# Mutating a minibinder against a MoaD/ThiS family protein

The target was a MoaD/ThiS family protein from a Bacillota bacterium.

Target sequence: MRVRFFFFLKEAAGTDEVLIPAGSAPCLRALVQVLQDRFGERLARQIVTEDGEIRRDINILVNGRNVQFLEGADTKLDDDDTISFLSPVAGG

Starting binder sequence: DNVRNMSRKEKRRLIKKLLKQIEEAFEDFEEVTSQVLKLPPSEETDKSLEDIEENFQRGLAYLIRRLKEALN

Backbone model:
């Protein structure tokens, strides 16, 4: 699956995209854990709270569909999906 | 942080950084909106575009304000 970082998250991740191996993340919650393991807590802090909840100022699109209209963190992901993480445009 | 306390060389570096951030914000805004626009129009996609636009407008206004401060 293809993961893309937008706005401020590009700087936090050090890249604008990453390919995640097939079968690595069956849902959004699992994907966030994979990203935390790969990019460290600097990126994870920008996406999730200390409680593991997705931050309110982060929007996540699955093939252009916002997960707020799906199952949120429990949204199932396919290996050919494109997942886009949108932060505030400027840091802070 | 306080633009008033920066040297002229530091201000020039900030201006270049802000201009690059503005350019990247436009590119990202176009890319993200294009993803949503590939979907059939709906209440869901209208709301998504609205949220993306509001985030973009707010962030752009902030970057422009900082640019004006650095330019005097």
């Amino acid at each position: 699956m293809r993961v893309r970082f937008f706005f401020f998250l590009k700087e936090a991740a050090g890249t604008d995209e990453v390919l995640i191996p097939a079968g690595s993340a069956p849902c959004l919650r699992a994907l966030v854990q994979v990203l935390q393991d790969r990019f460290g807590e600097r990126l994870a802090r920008q996406i999730v709270t200390e409680d593991g909840e997705i931050r309110r100022d982060i929007n996540i699109l699955v093939n252009g569909r916002n997960v707020q209209f799906l199952e949120g963190a429990d949204t199932k992901l396919d290996d050919d999906d494109t997942i886009s993480f949108l932060s505030p445009v400027a840091g802070g | 942080d306080n633009v008033r306390n920066m040297s002229r060389k530091e201000k020039r570096r900030l201006i270049k950084k802000l201009l690059k951030q503005i350019e990247e914000a436009f590119e990202d805004f176009e890319e993200v909106t294009s993803q949503v626009l590939k979907l059939p129009p709906s209440e869901e996609t209208d709301k998504s575009l609205e949220d993306i636009e509001e985030n973009f407008q707010r962030g752009l206004a902030y970057l422009i304000r900082r640019l004006k401060e650095a330019l005097n």

All structures and binding outcomes described here were computed, not measured.

## The target's aromatic patch and C-terminal stretch

With A25L and I52V in place, the binder was predicted to underperform the starting sequence, the first working design. On binder helix 1, leucine reached target F7, which alanine had only grazed. On helix 2, the smaller valine still met target L86. Nearby, binder N55 lost its hydrogen bonds to the target backbone, a possible cost that could not be assigned to either mutation.

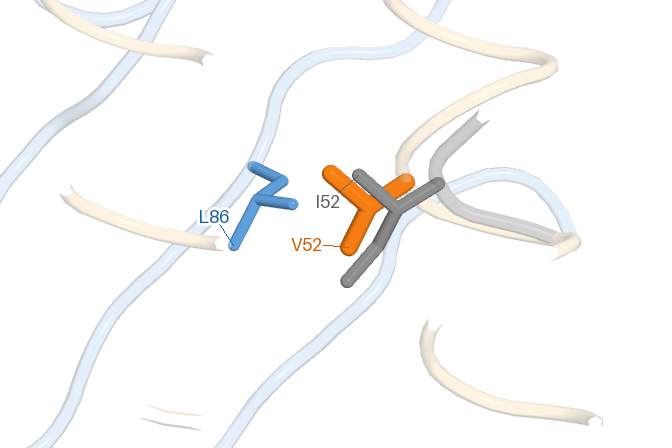
Binder I52V beside target L86, with the old side chain gray, the new one orange and the target blue. These views use one predicted model apiece and draw its polar contacts as dashes; the discussion ignores those that don't recur across predictions.

Binding was next computed for L39N with N55I, and the result was near parity with the working design. In the binder's loop, asparagine exchanged leucine's contacts with target G64 and R65 for a hydrogen bond to the target N63 backbone. On helix 2, isoleucine gave up backbone bonds to target S87 and V89 but lay against target F7, N59, L86 and P88, perhaps an even trade.

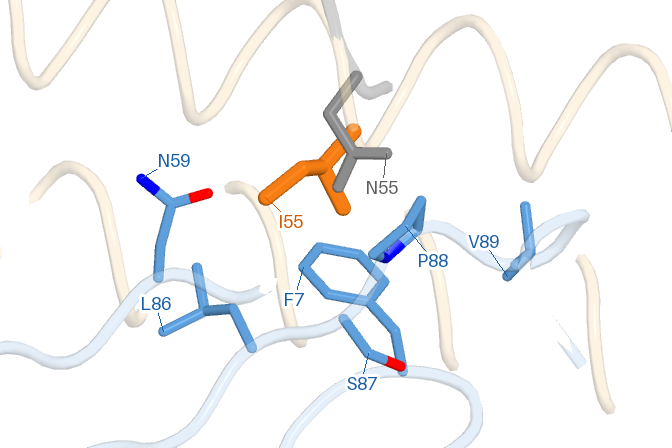
Binder N55I among target F7, N59 and L86 through V89.

The A25L and K47M variant was compared with the working design, and its predicted binding was judged about equivalent. Leucine reached target F7 and F8. On helix 2, methionine rested against target F69 as lysine had, suggesting that this contact needed no charge.

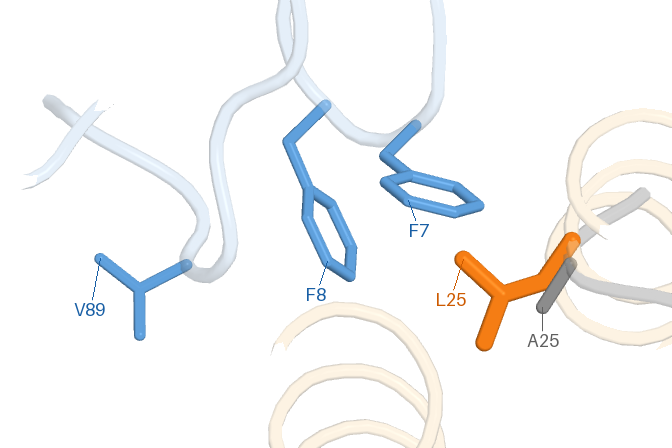
Binder A25L near target F7, F8 and V89.

In the S48D and N55Q variant, the modelled interaction was greatly weakened. On helix 2, aspartate hydrogen-bonded to target N66 and met target F69, both scarcely reached by serine. Glutamine bonded to target N59 and the backbone of target L86 and S87. These added contacts did not explain the loss, although burying a carboxylate can be costly.

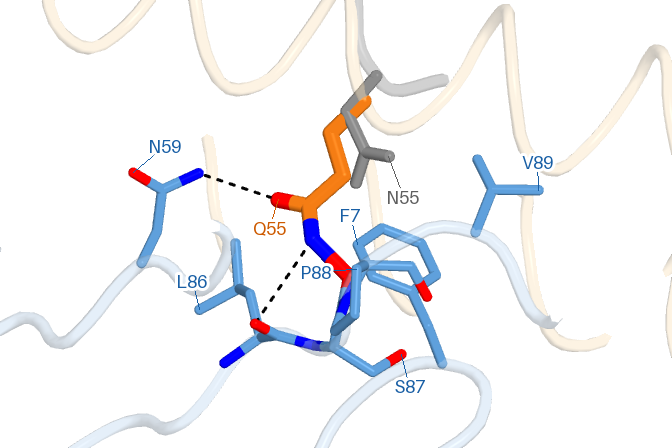
Binder N55Q among target F7, N59 and L86 through V89.

Once Q35F and N55Q were made, the predicted interaction was undermined. On helix 1, phenylalanine traded a hydrogen bond to target S84 for contact with target F6. Binder Q55 again found several polar partners. Both trials containing it had lost ground, which cast suspicion on it without isolating it.

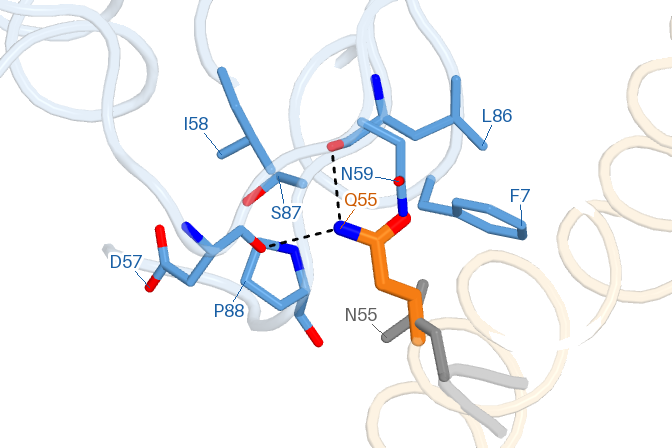
Binder N55Q near target D57, N59, L86 and P88.

With F29I and N55M in place, the binder appeared to roughly match the working design in predicted binding. Isoleucine on helix 1 drew closer to target F7. Methionine replaced asparagine's backbone bonds with contacts along target F7 and L86 through P88, again suggesting that nonpolar packing could compensate.

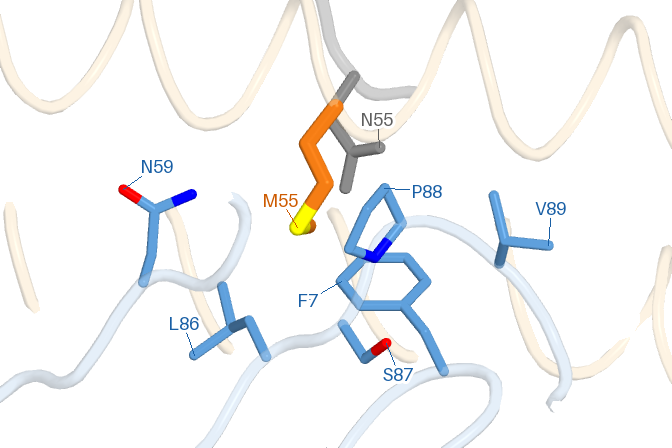
Binder N55M beside target F7, L86, S87 and P88.

## Helix 1 and the connecting loop

For E24W with L39F, the computed result was a loss in binding relative to the working design. Glutamate had brushed target K10, whereas tryptophan found no lasting partner. Phenylalanine kept leucine's contacts with target G64 and R65. Neither ring gained a new neighbor, and removing a negative charge near lysine may have hurt.

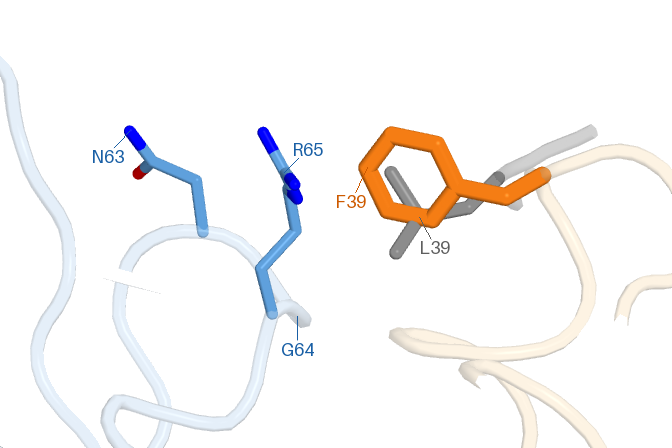
Binder L39F beside target N63, G64 and R65.

The V32M and L63I variant was weighed against the working design, and its predicted binding was far worse. Methionine retained valine's partners, target F6 and L86, while isoleucine on helix 2 lost leucine's contact with target A90. The binder shifted on the target, and binder I52 left target L86. Crowding by the longer methionine was a plausible but unproven cause.

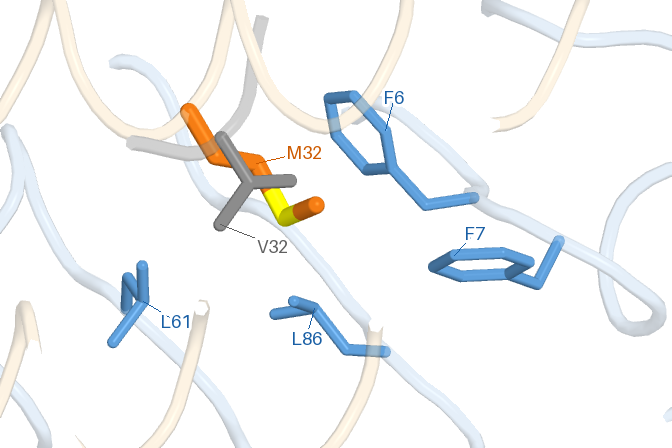
Binder V32M among target F6, F7, L61 and L86.

In the V32A and L39N variant, the computed interaction was weakened. Alanine only skimmed target F6 and L86, while asparagine again bonded to the target N63 backbone. Since L39N had been tolerated in an earlier pair, thinner hydrophobic packing seemed the likelier cause. The starting sequence remained the working design.

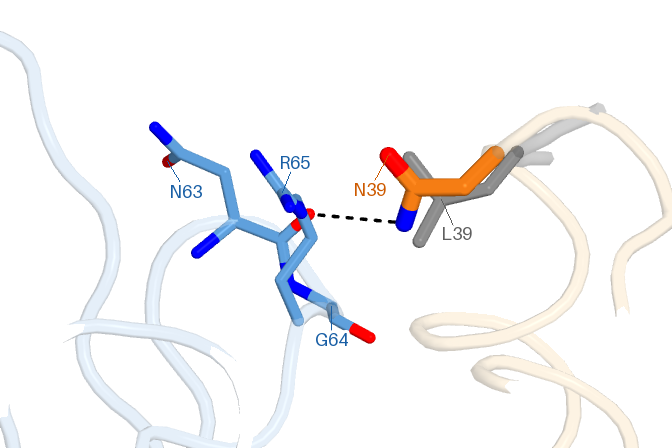
Binder L39N beside target N63, G64 and R65.

## The helices around target F7, F8 and P88

Once A25S and G59V were made, the predicted interaction was strengthened, and both mutations entered the working design. Serine settled against target F7. On helix 2, glycine had hardly reached target V89, whereas valine engaged target F7 and F8. Covering these aromatic rings with a nonpolar side chain probably helped, although the two mutations were not separated.

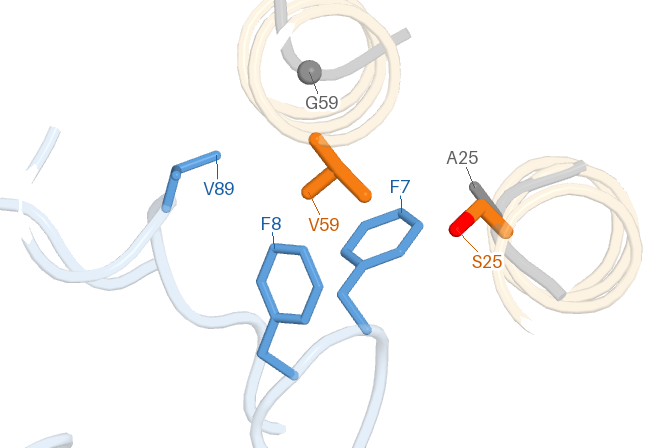
Binder G59V and A25S near target F7, F8 and V89.

With S48T and N55T added, the binder was predicted to outbind the working design, and both were carried forward. Binder T48, like serine, made only glancing contacts. Binder T55 stayed against target F7, gained target P88, and exchanged a bond to the target S87 backbone for one to target N59. Threonine's methyl and hydroxyl may have suited this mixed surface. Binder R58 and V59 also closed onto target P88.

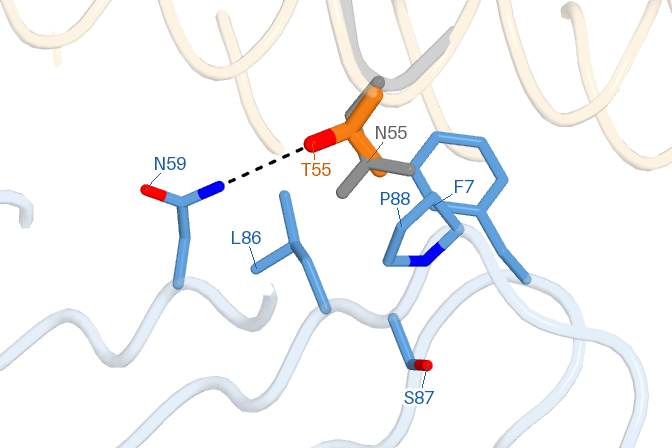
Binder N55T among target F7, N59, L86, S87 and P88.

## The hydrophobic center and its rim

Binding was then computed for V32A with K47Q, giving near parity with the updated working design. Alanine kept target F6 but lost target L86, and glutamine took over lysine's contact with target F69. A smaller side chain at binder position 32 was therefore not always costly.

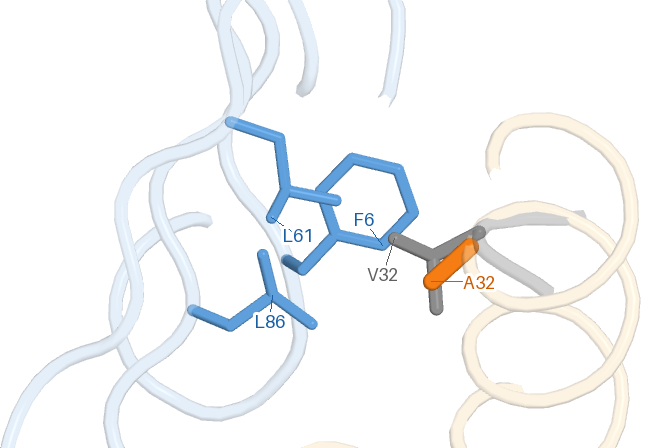
Binder V32A beside target F6, L61 and L86.

The L39N and E69Q variant was compared with the working design, and its expected binding was judged similar. Asparagine again swapped packing for a bond to the target N63 backbone. Binder position 69, on helix 2, had no persistent partner before or after.

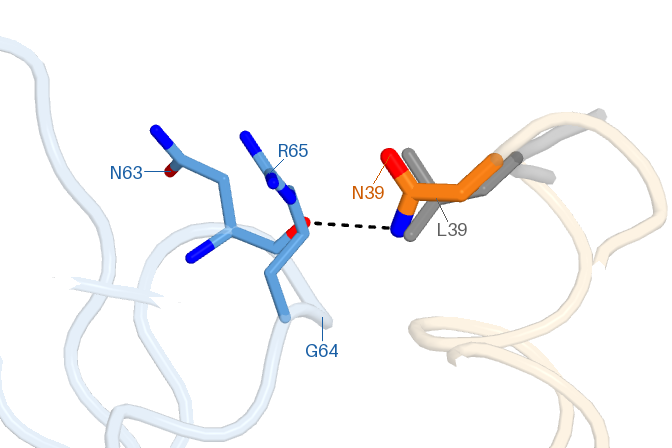
Binder L39N near target N63, G64 and R65.

In the D1E and L39N variant, the modelled interaction was essentially preserved. The binder's first residue formed no stable contact in either form. Asparagine bonded to the target N63 backbone and stayed against target R65, further evidence that this loop position accepted a polar side chain.

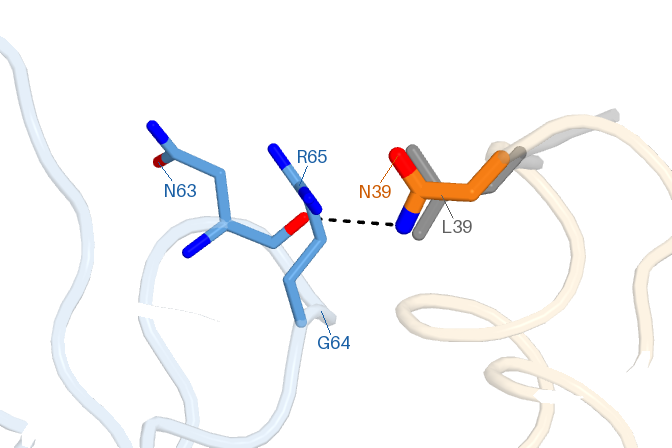
Binder L39N alongside target N63, G64 and R65.

Once V32A and V59Q were made, the predicted interaction was undermined. Alanine again lost target L86, and glutamine kept target F7 but let go of target F8 and P88. Because this working design had tolerated V32A alongside K47Q, the loss pointed toward binder position 59, where a flexible amide probably covered the rings less well than valine.

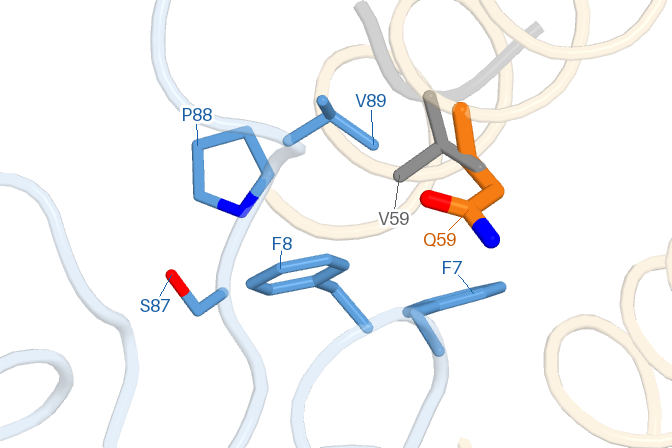
Binder V59Q near target F7, F8 and P88.

With D1E and Y62E in place, the binder was predicted to roughly match the working design. Its first residue remained unengaged. On helix 2, glutamate kept tyrosine's contact with target F8 but lost target A90, which appeared dispensable.

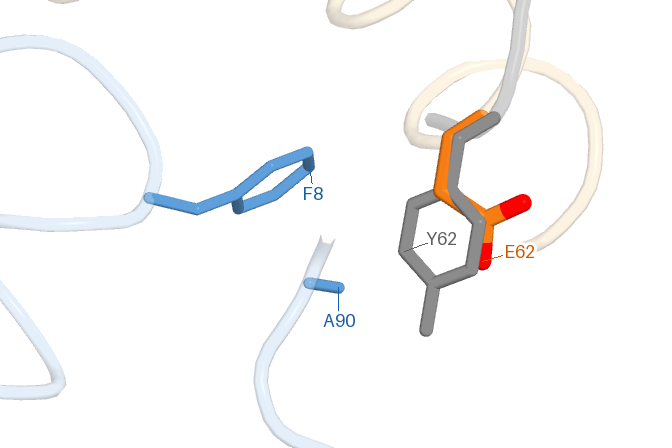
Binder Y62E beside target F8 and A90.

For Q35I with E44L, the computed result was a loss in binding. Isoleucine could not keep the hydrogen bond to target S84. On helix 2, leucine forfeited glutamate's salt bridge with target R65 and its contact with target F69. Binder E43 picked up the salt bridge, apparently without making up for these losses.

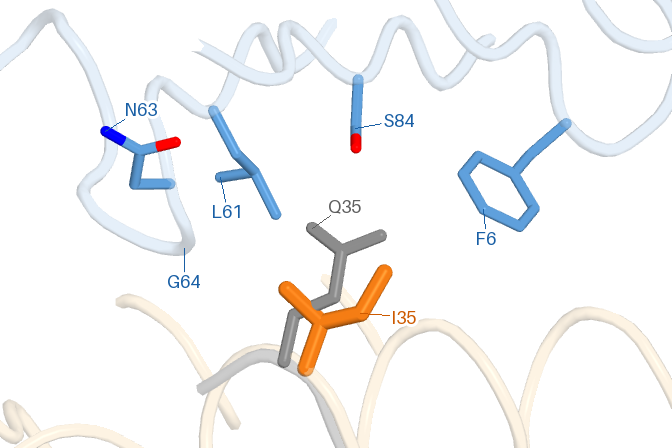
Binder Q35I among target F6, N63, G64 and S84.

The R58K and Y62E variant was set against the working design, and its predicted binding was about equivalent. Lysine leaned on target P88 as arginine had, and glutamate again retained target F8 without target A90. Neither mutation was kept.

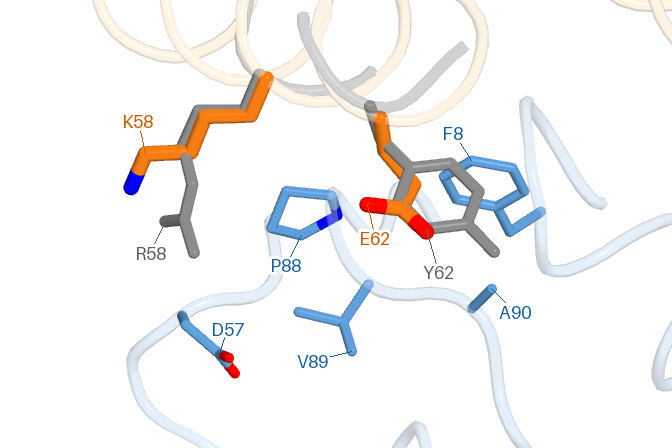
Binder Y62E and R58K near target F8, P88 and A90.

## The whole interface

The best design carried A25S, S48T, N55T and G59V, and was predicted to bind far better than the start, with a confidently modelled interface.

Final binder sequence: DNVRNMSRKEKRRLIKKLLKQIEESFEDFEEVTSQVLKLPPSEETDKTLEDIEETFQRVLAYLIRRLKEALN

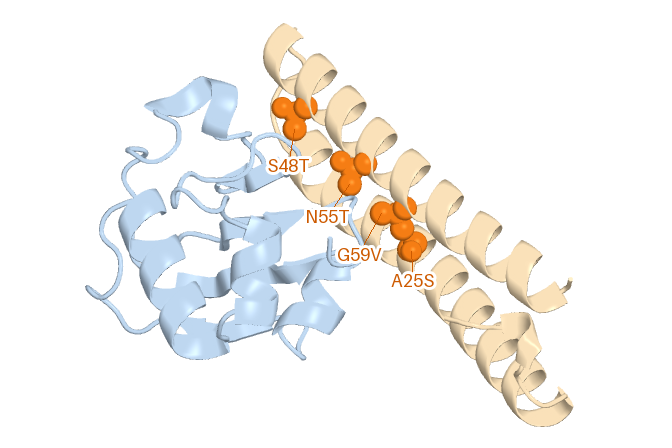
The final complex, with the target pale blue, the binder pale orange and side chains that differ from the start as orange spheres.

The predictions favored compact side chains around target F7, F8 and P88: nonpolar valine at binder position 59, threonine at 55 with its bond to target N59, and serine at 25. These arrived in paired mutations, so individual credit remained an inference. Binder V32 and I52 supplied hydrophobic cover for target L86.

The favored design also kept polar links from binder Q35 to target S84 and binder E44 to target R65. Binder D28 and E31 formed salt bridges with target K10 and R4, respectively, but were never mutated. Binder positions 39, 47, 58 and 62 tolerated some substitution.

On the binder, the predictions argued against methionine at 32, aspartate at 48, glutamine at 55 or 59, bulky rings at 24 and 39, and hydrophobic replacements at 35 and 44, though each was seen only alongside another mutation. Overall, they favored covering the target's exposed rings with modest side chains while preserving the surrounding polar contacts.